# Which mutations suit a minibinder against a Reyranella protein?

The surface that the binder covers combines a strand patch rich in small side chains, loops carrying both kinds of charge, and a helix where a leucine lies near an arginine. It belongs to the target, a carboxypeptidase-like regulatory domain-containing protein from Reyranella. Every structure and outcome here is computed, and none has been measured in a laboratory.

Target sequence: MIWTLLASMVLPFLPIGGASAANEPVTGVDVLIRSKTDGRVIVETITDRRGAFVVREMRPGLYSIEAGAKLPLALLKRSEGWGIALVPVSAKLANPQRHRARPTSRGMQVDIVVPEGETTSYTVIVTD

Starting binder, 64 residues: SEAERVFRKLMALPDPAVRERFAARIRAFFGEPGPSTPDQELERLKEMPPRELRRFEEDLDLAA

A model of the two together, with the target as the first chain:
Amino acid sequence: MIWTLLASMVLPFLPIGGASAANEPVTGVDVLIRSKTDGRVIVETITDRRGAFVVREMRPGLYSIEAGAKLPLALLKRSEGWGIALVPVSAKLANPQRHRARPTSRGMQVDIVVPEGETTSYTVIVTD
Amino acid sequence: SEAERVFRKLMALPDPAVRERFAARIRAFFGEPGPSTPDQELERLKEMPPRELRRFEEDLDLAA
Repeated sequence: MIWTLLASMVLPFLPIGGASAANEPVTGVDVLIRSKTDGRVIVETITDRRGAFVVREMRPGLYSIEAGAKLPLALLKRSEGWGIALVPVSAKLANPQRHRARPTSRGMQVDIVVPEGETTSYTVIVTD
Repeated sequence: SEAERVFRKLMALPDPAVRERFAARIRAFFGEPGPSTPDQELERLKEMPPRELRRFEEDLDLAA
């Protein structure tokens, strides 16, 4: 019962995302997550029908998320204004993050921080 | 049908790499990994929700 009330309070934050065009999922886009510490790719995947994928057990640290590097050139402009959200799989592990992706010559990129403390799993969502 | 029109646009794309990106988008939408035949792609387009199919077609038109 208490969790239902907390979930209801969280939902208003999603509709308030008017500062981003985050209402529509970006499906079928390639996403690459790289550790900025050593440059190693930790995830290379494609977004599902929700514009999403799950990344498990990210260690604390700095990462880059690159979306749309394989987009046809004619579609690269669509990536301008994409948002990337990281929603912890468990609310007890970490707070959600929201980022506005920055254009690059290879699509869109955002740098993120996985907070110190413990390994965190995220649902990553790309929206437009 | 609308799906058949979209499929013809997909097959008519001149660049195979671009065509493969759209094929991968279909697979990702249905959560079905691995390569697909043209017949499977058409059947999946027929099952795609109308809103998503229209967006797919808009993107195809831009890529053509």

The binder meets the target with its second and fourth helices. Each design makes one mutation in the reference, meaning the best binder so far, and is compared with it. A mutation is carried forward only if its design ranks higher.

## 1. What does E52S do in helix 4?

Result: Computed binding goes down sharply. Binder E52 makes a hydrogen bond to target T27, and with serine the binder has no reliable predicted placement. Serine can also form hydrogen bonds, but it may be too short to reach this partner, and it removes a negative charge.

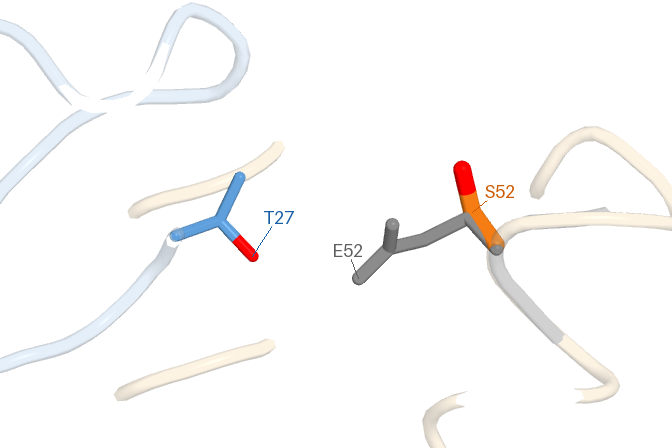
E52S near target T27, with the variant overlaid on the reference pose, the old side chain gray, the new one orange and target residues blue. Each close-up shows one of several predicted models, with close polar atoms joined by dashes; the text goes by what most predictions agree on, which may be fewer bonds.

## 2. How does L62E fare near the binder's end?

Result: The design ranks far lower. Binder L62 in helix 4 rests against target L75, a pairing of two nonpolar side chains. No convincing complex is found for the mutant. Although target R78 is nearby, the likely problem is the cost of putting a charged group against leucine.

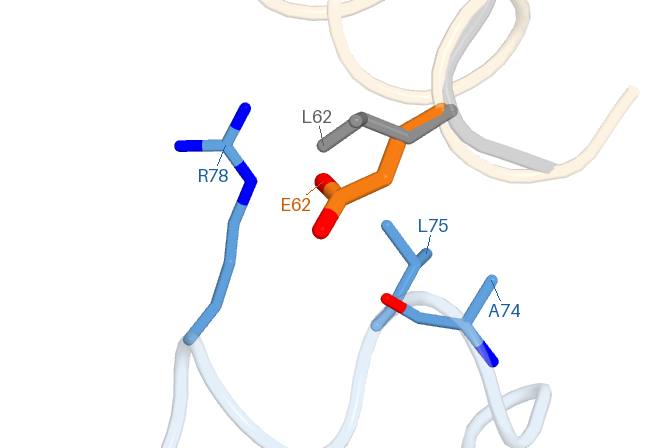
L62E overlaid on the reference pose, with target A74, L75 and R78.

## 3. What happens when D59L removes a charge?

Result: The mutation is predicted to be very damaging. Binder D59 in helix 4 lies against target L75 and R78 and forms a salt bridge with the arginine. With leucine, the docking becomes uncertain. Leucine could in principle suit L75, so the loss suggests that the charge pair matters more than extra nonpolar surface.

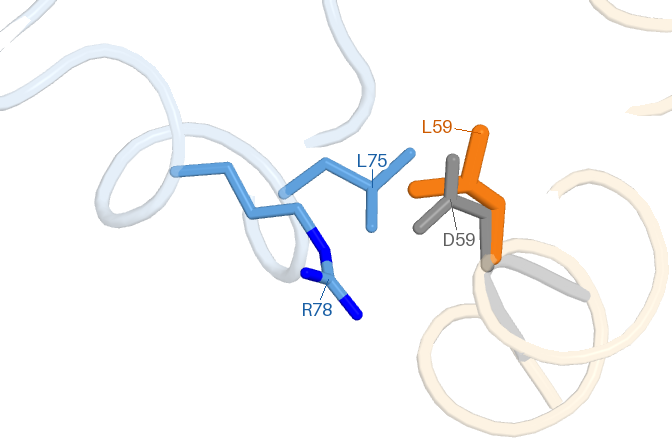
D59L superimposed on the reference pose beside target L75 and R78.

## 4. What is the effect of R25Q in helix 2?

Result: Computed binding drops steeply. Binder R25 lies over target G28, where the lack of a side chain leaves the strand backbone accessible. The glutamine design has no dependable pose. Arginine's length or charge may matter, though this contact alone does not explain so large a loss.

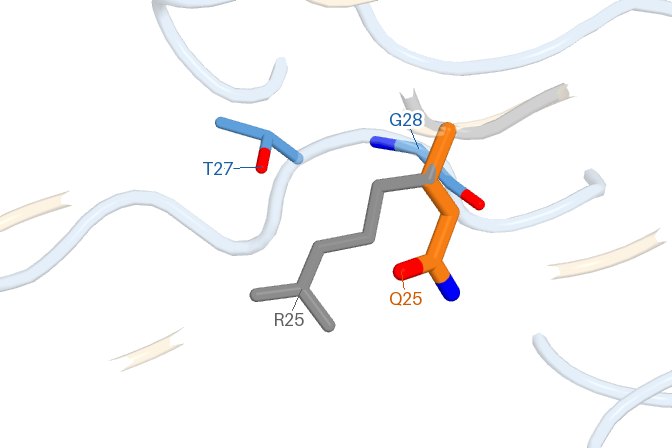
R25Q placed on the reference pose, with target T27 and G28.

## 5. How does R55M compare with the reference?

Result: It ranks much lower. Binder R55 in helix 4 leans on target E24 and forms salt bridges with E24 and D128, while sitting close to the like charge of target R78. Methionine would relieve that repulsion but cannot pair with either acid, and no well-defined complex emerges. The attractions appear to outweigh the repulsion.

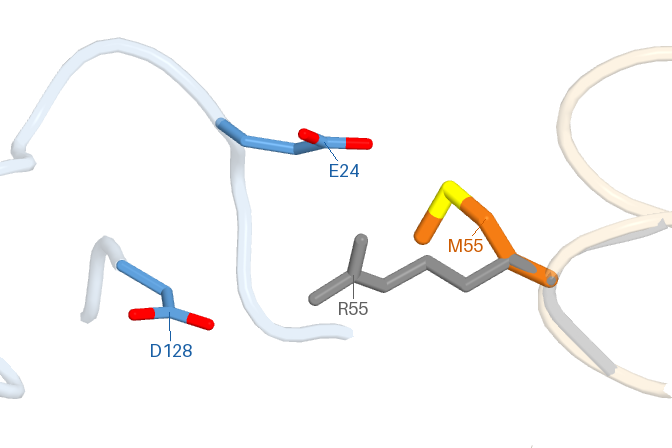
R55M overlaid on the reference pose near target E24 and D128.

## 6. What does the larger ring of F29W do?

Result: Computed binding goes up. In helix 2, binder F29 contacts target R49, whereas W29 contacts both R49 and T27. The broader indole ring plausibly covers this loop surface better. Two contacts disappear elsewhere, binder A28 against target I46 and the hydrogen bond from binder E52 to T27, so that bond seems dispensable once tryptophan is present. The F29W design becomes the reference.

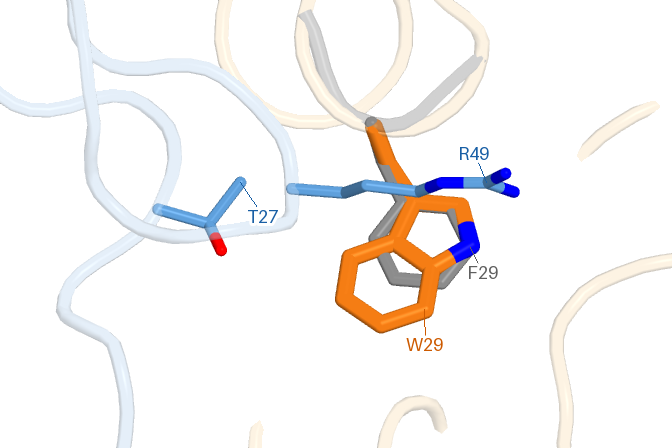
F29W with target T27 and R49, the previous binder overlaid on the new pose.

## 7. What follows from R25H?

Result: This design ranks far below the new reference. Binder R25 covers target G28, while H25 instead touches target T27 and hydrogen bonds to its backbone. The binder shifts, and its R55 stops resting against target E24. The new bond apparently cannot make up for the rearrangement, and both histidine and glutamine may lack the reach or charge needed here.

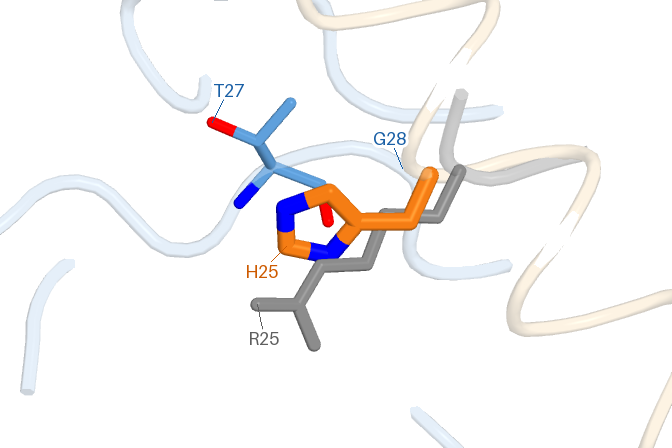
R25H beside target T27 and G28.

## 8. Does the extra carbon of V18I matter?

Result: Yes, computed binding goes down. Both valine and isoleucine at this helix 2 position sit against target P72. Elsewhere, binder A28 regains its contact with target I46, while binder R55 loses its close fit against target E24. The added bulk may nudge the binder at the expense of helix 4.

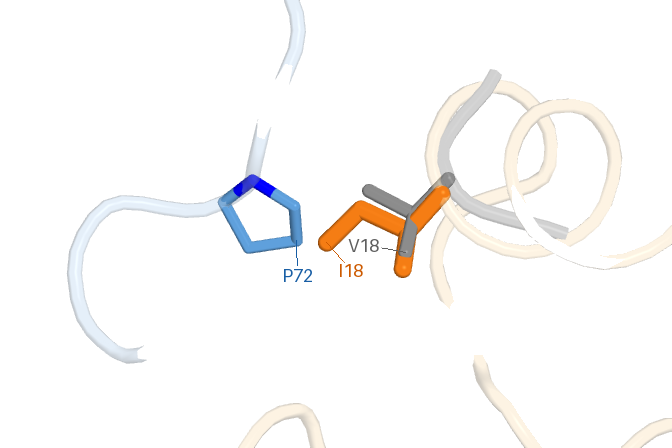
V18I next to target P72.

## 9. How does A28L affect the design?

Result: It is predicted to be severely damaging. Binder A28 in helix 2 only grazes target T27, G28, I46, T47, D48 and R49. With leucine, the binder cannot be placed with confidence. An alanine surrounded by so many near neighbours probably has little room to grow.

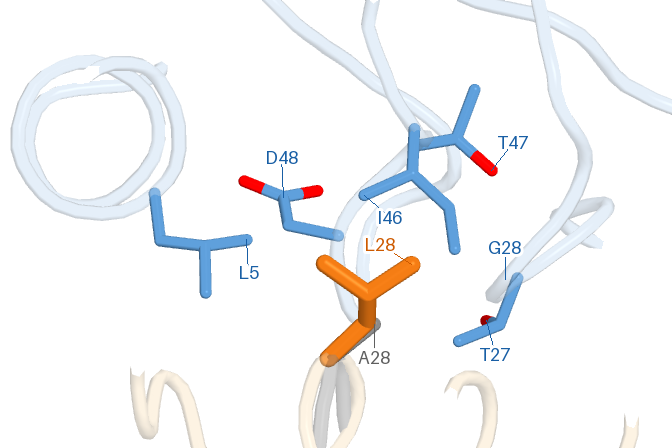
A28L superimposed on the reference pose, with target residues including T27, G28, I46, T47 and D48.

## 10. What does exchanging rings through W29Y do?

Result: The design ranks lower. Binder Y29 touches the same target residues as W29, namely T27 and R49, so the list of partners does not explain the difference. Since tryptophan outranks both tyrosine and phenylalanine, its larger ring surface is a reasonable explanation.

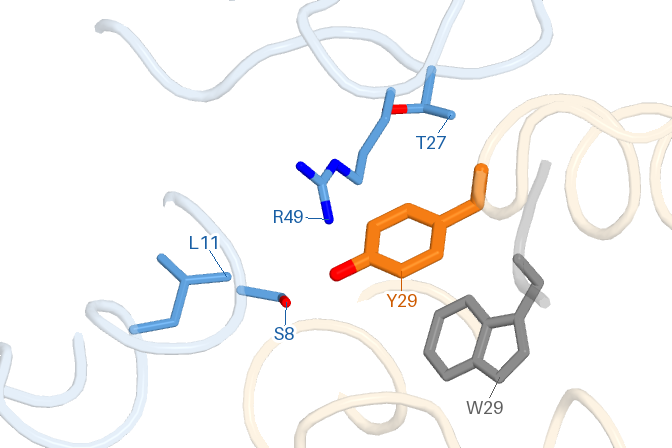
W29Y with target T27, R49, S8 and L11.

## 11. What does P33S do in a binder loop?

Result: The mutation is predicted to be tolerated, with essentially no change in rank. Neither proline nor serine at binder position 33 keeps a lasting contact with the target. The loop does not seem to depend on proline's rigidity, and the reference keeps P33.

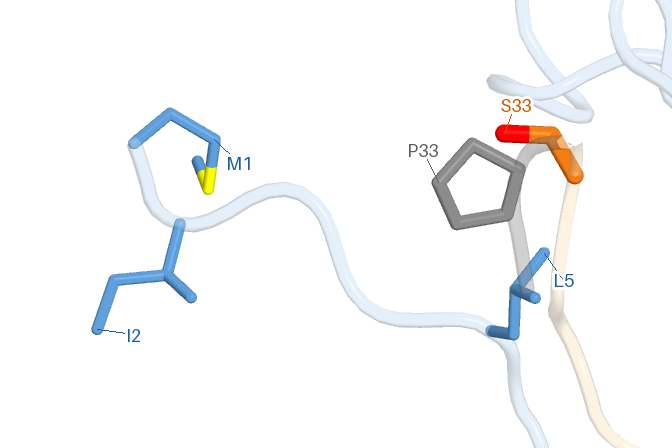
P33S with target M1, I2 and L5.

## 12. How does the polar substitution R55N fare?

Result: Computed binding falls a long way. In the current reference, binder R55 rests on target E24 and forms a salt bridge with it, still close to target R78. The asparagine design yields no trustworthy pose. Polarity alone seems a poor substitute for a long, positively charged side chain.

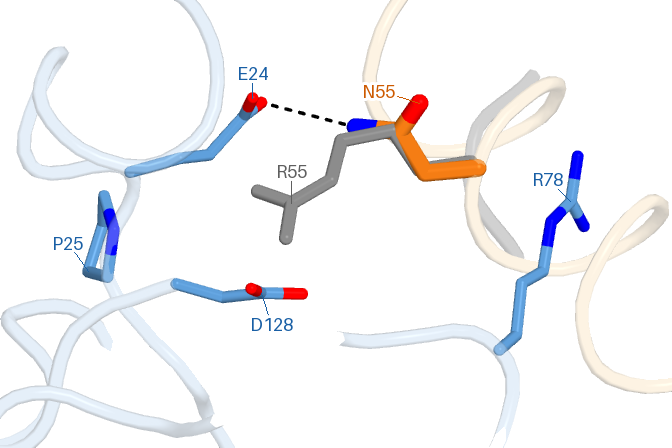
R55N among target E24, P25, R78 and D128.

## 13. What is the effect of D59T?

Result: The design ranks far lower. Binder D59 touches target L75 and pairs with the charge of target R78, whereas threonine leaves the binder's placement unresolved. Threonine is close to aspartate in size but neutral. Together with D59L, this points to the negative charge as the feature that counts.

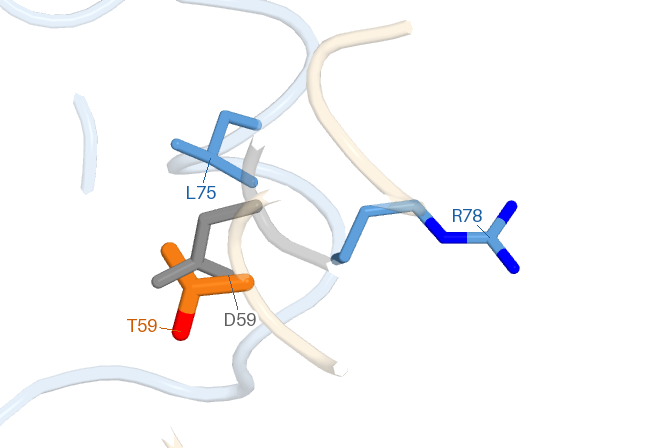
D59T beside target L75 and R78.

## 14. What happens with R55T?

Result: The change is predicted to be highly damaging. Binder R55 reaches target E24 for a salt bridge, but T55 makes no persistent contact with the target. Methionine, asparagine and threonine differ in size and polarity, yet all fare badly, which suggests that the missing positive charge is their common fault.

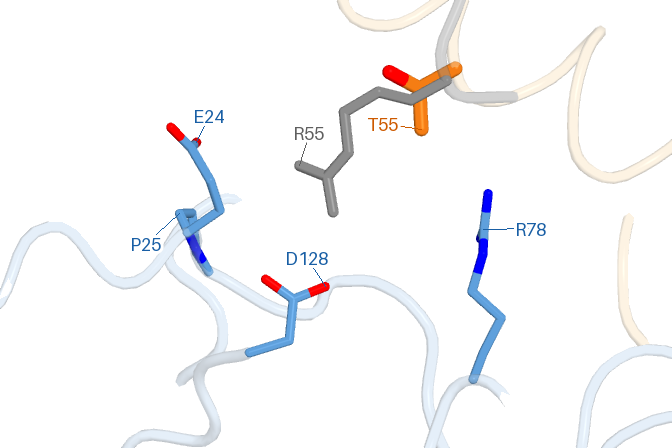
R55T with target E24, P25, R78 and D128.

## 15. What does an aromatic ring do in P33Y?

Result: Computed binding stays about the same. Binder P33 has no stable partner on the target, while Y33 lies against target I46, and binder A28 also regains contact with I46. Added contacts therefore do not guarantee a higher rank, and the reference again keeps proline.

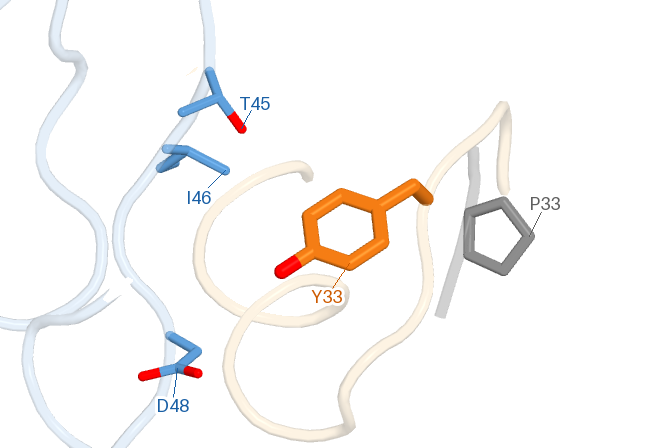
P33Y near target T45, I46 and D48, with the previous binder overlaid on the new pose.

## 16. What does the added hydroxyl of F22Y do?

Result: It sends computed binding sharply down. Binder F22 in helix 2 only brushes target L75, and the tyrosine design has no reliable docking arrangement. So light a contact does not explain the loss. One possibility is that the hydroxyl enters a tight, nonpolar space without a hydrogen bond partner.

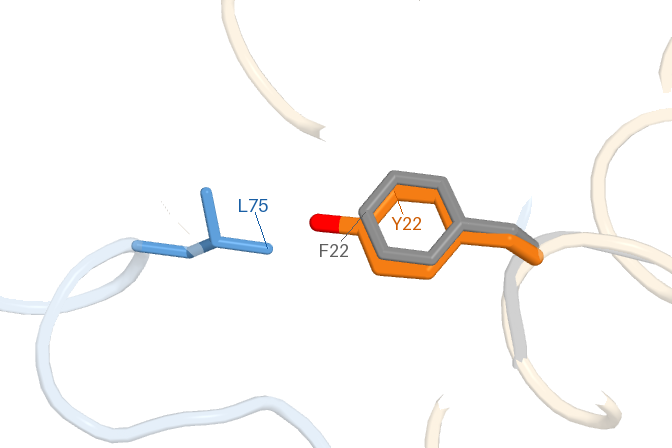
F22Y placed on the reference pose beside target L75.

## 17. How does A24I fare in helix 2?

Result: The mutation is predicted to be advantageous. Binder A24 scarcely reaches target I46, whereas I24 settles against it. The larger branched side chain probably fills open space beside this nonpolar strand residue. This design becomes the reference.

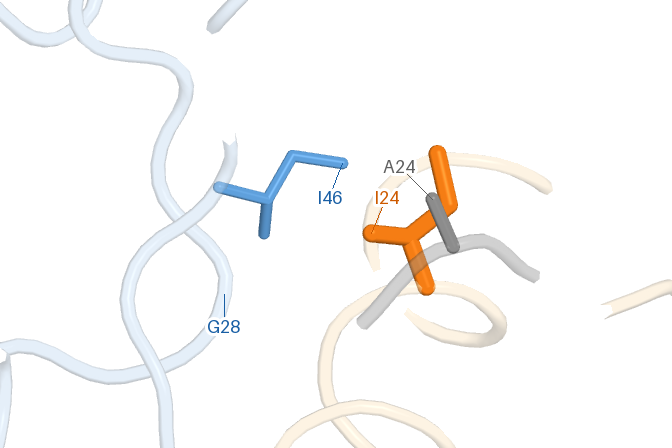
A24I with target G28 and I46.

## Which design ranks highest overall?

The best design carries F29W and A24I. It ranks far higher than the starting binder, and its interface is predicted with confidence.

Final sequence: SEAERVFRKLMALPDPAVRERFAIRIRAWFGEPGPSTPDQELERLKEMPPRELRRFEEDLDLAA

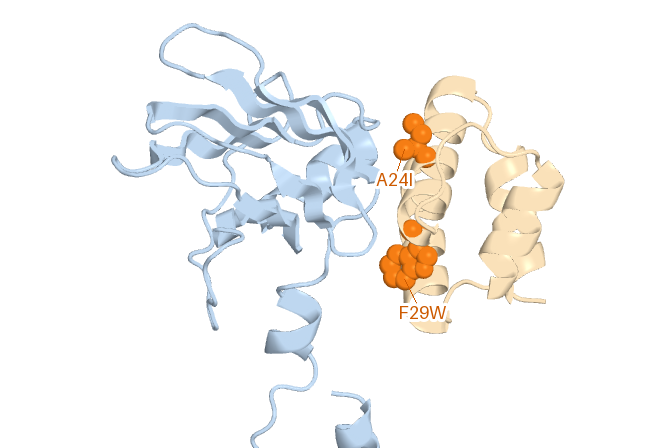
The whole final complex, with the target pale blue, the binder pale orange and the side chains changed by A24I and F29W as orange spheres.

## What does this target want from a binder?

On binder helix 2, the predictions favor a broad aromatic ring at position 29, with tryptophan covering target T27 and R49, and a branched nonpolar side chain at 24 against target I46. They also favor keeping binder V18 against target P72, F22 against target L75, arginine at 25 and a small alanine at 28. In the final model, binder R21 forms a salt bridge with target D30 and touches target K70, though no mutation tests it.

On helix 4, the predictions favor complementary charges beside a nonpolar contact. Binder R55 pairs with target E24 and, in the final model, hydrogen bonds to the backbone of target P25. The untested binder R51 also pairs with E24. Binder D59 pairs with target R78, and binder L62 rests on target L75 and R78. Glutamate is preferred to serine at binder position 52, at least in the starting design.

The changes to avoid, by these predictions, are neutral residues at binder positions 55 and 59, shorter replacements for R25, an acid at 62, a hydroxyl on F22, and extra bulk at 18 or 28. Loop position 33 accepts serine or tyrosine with no clear gain or loss.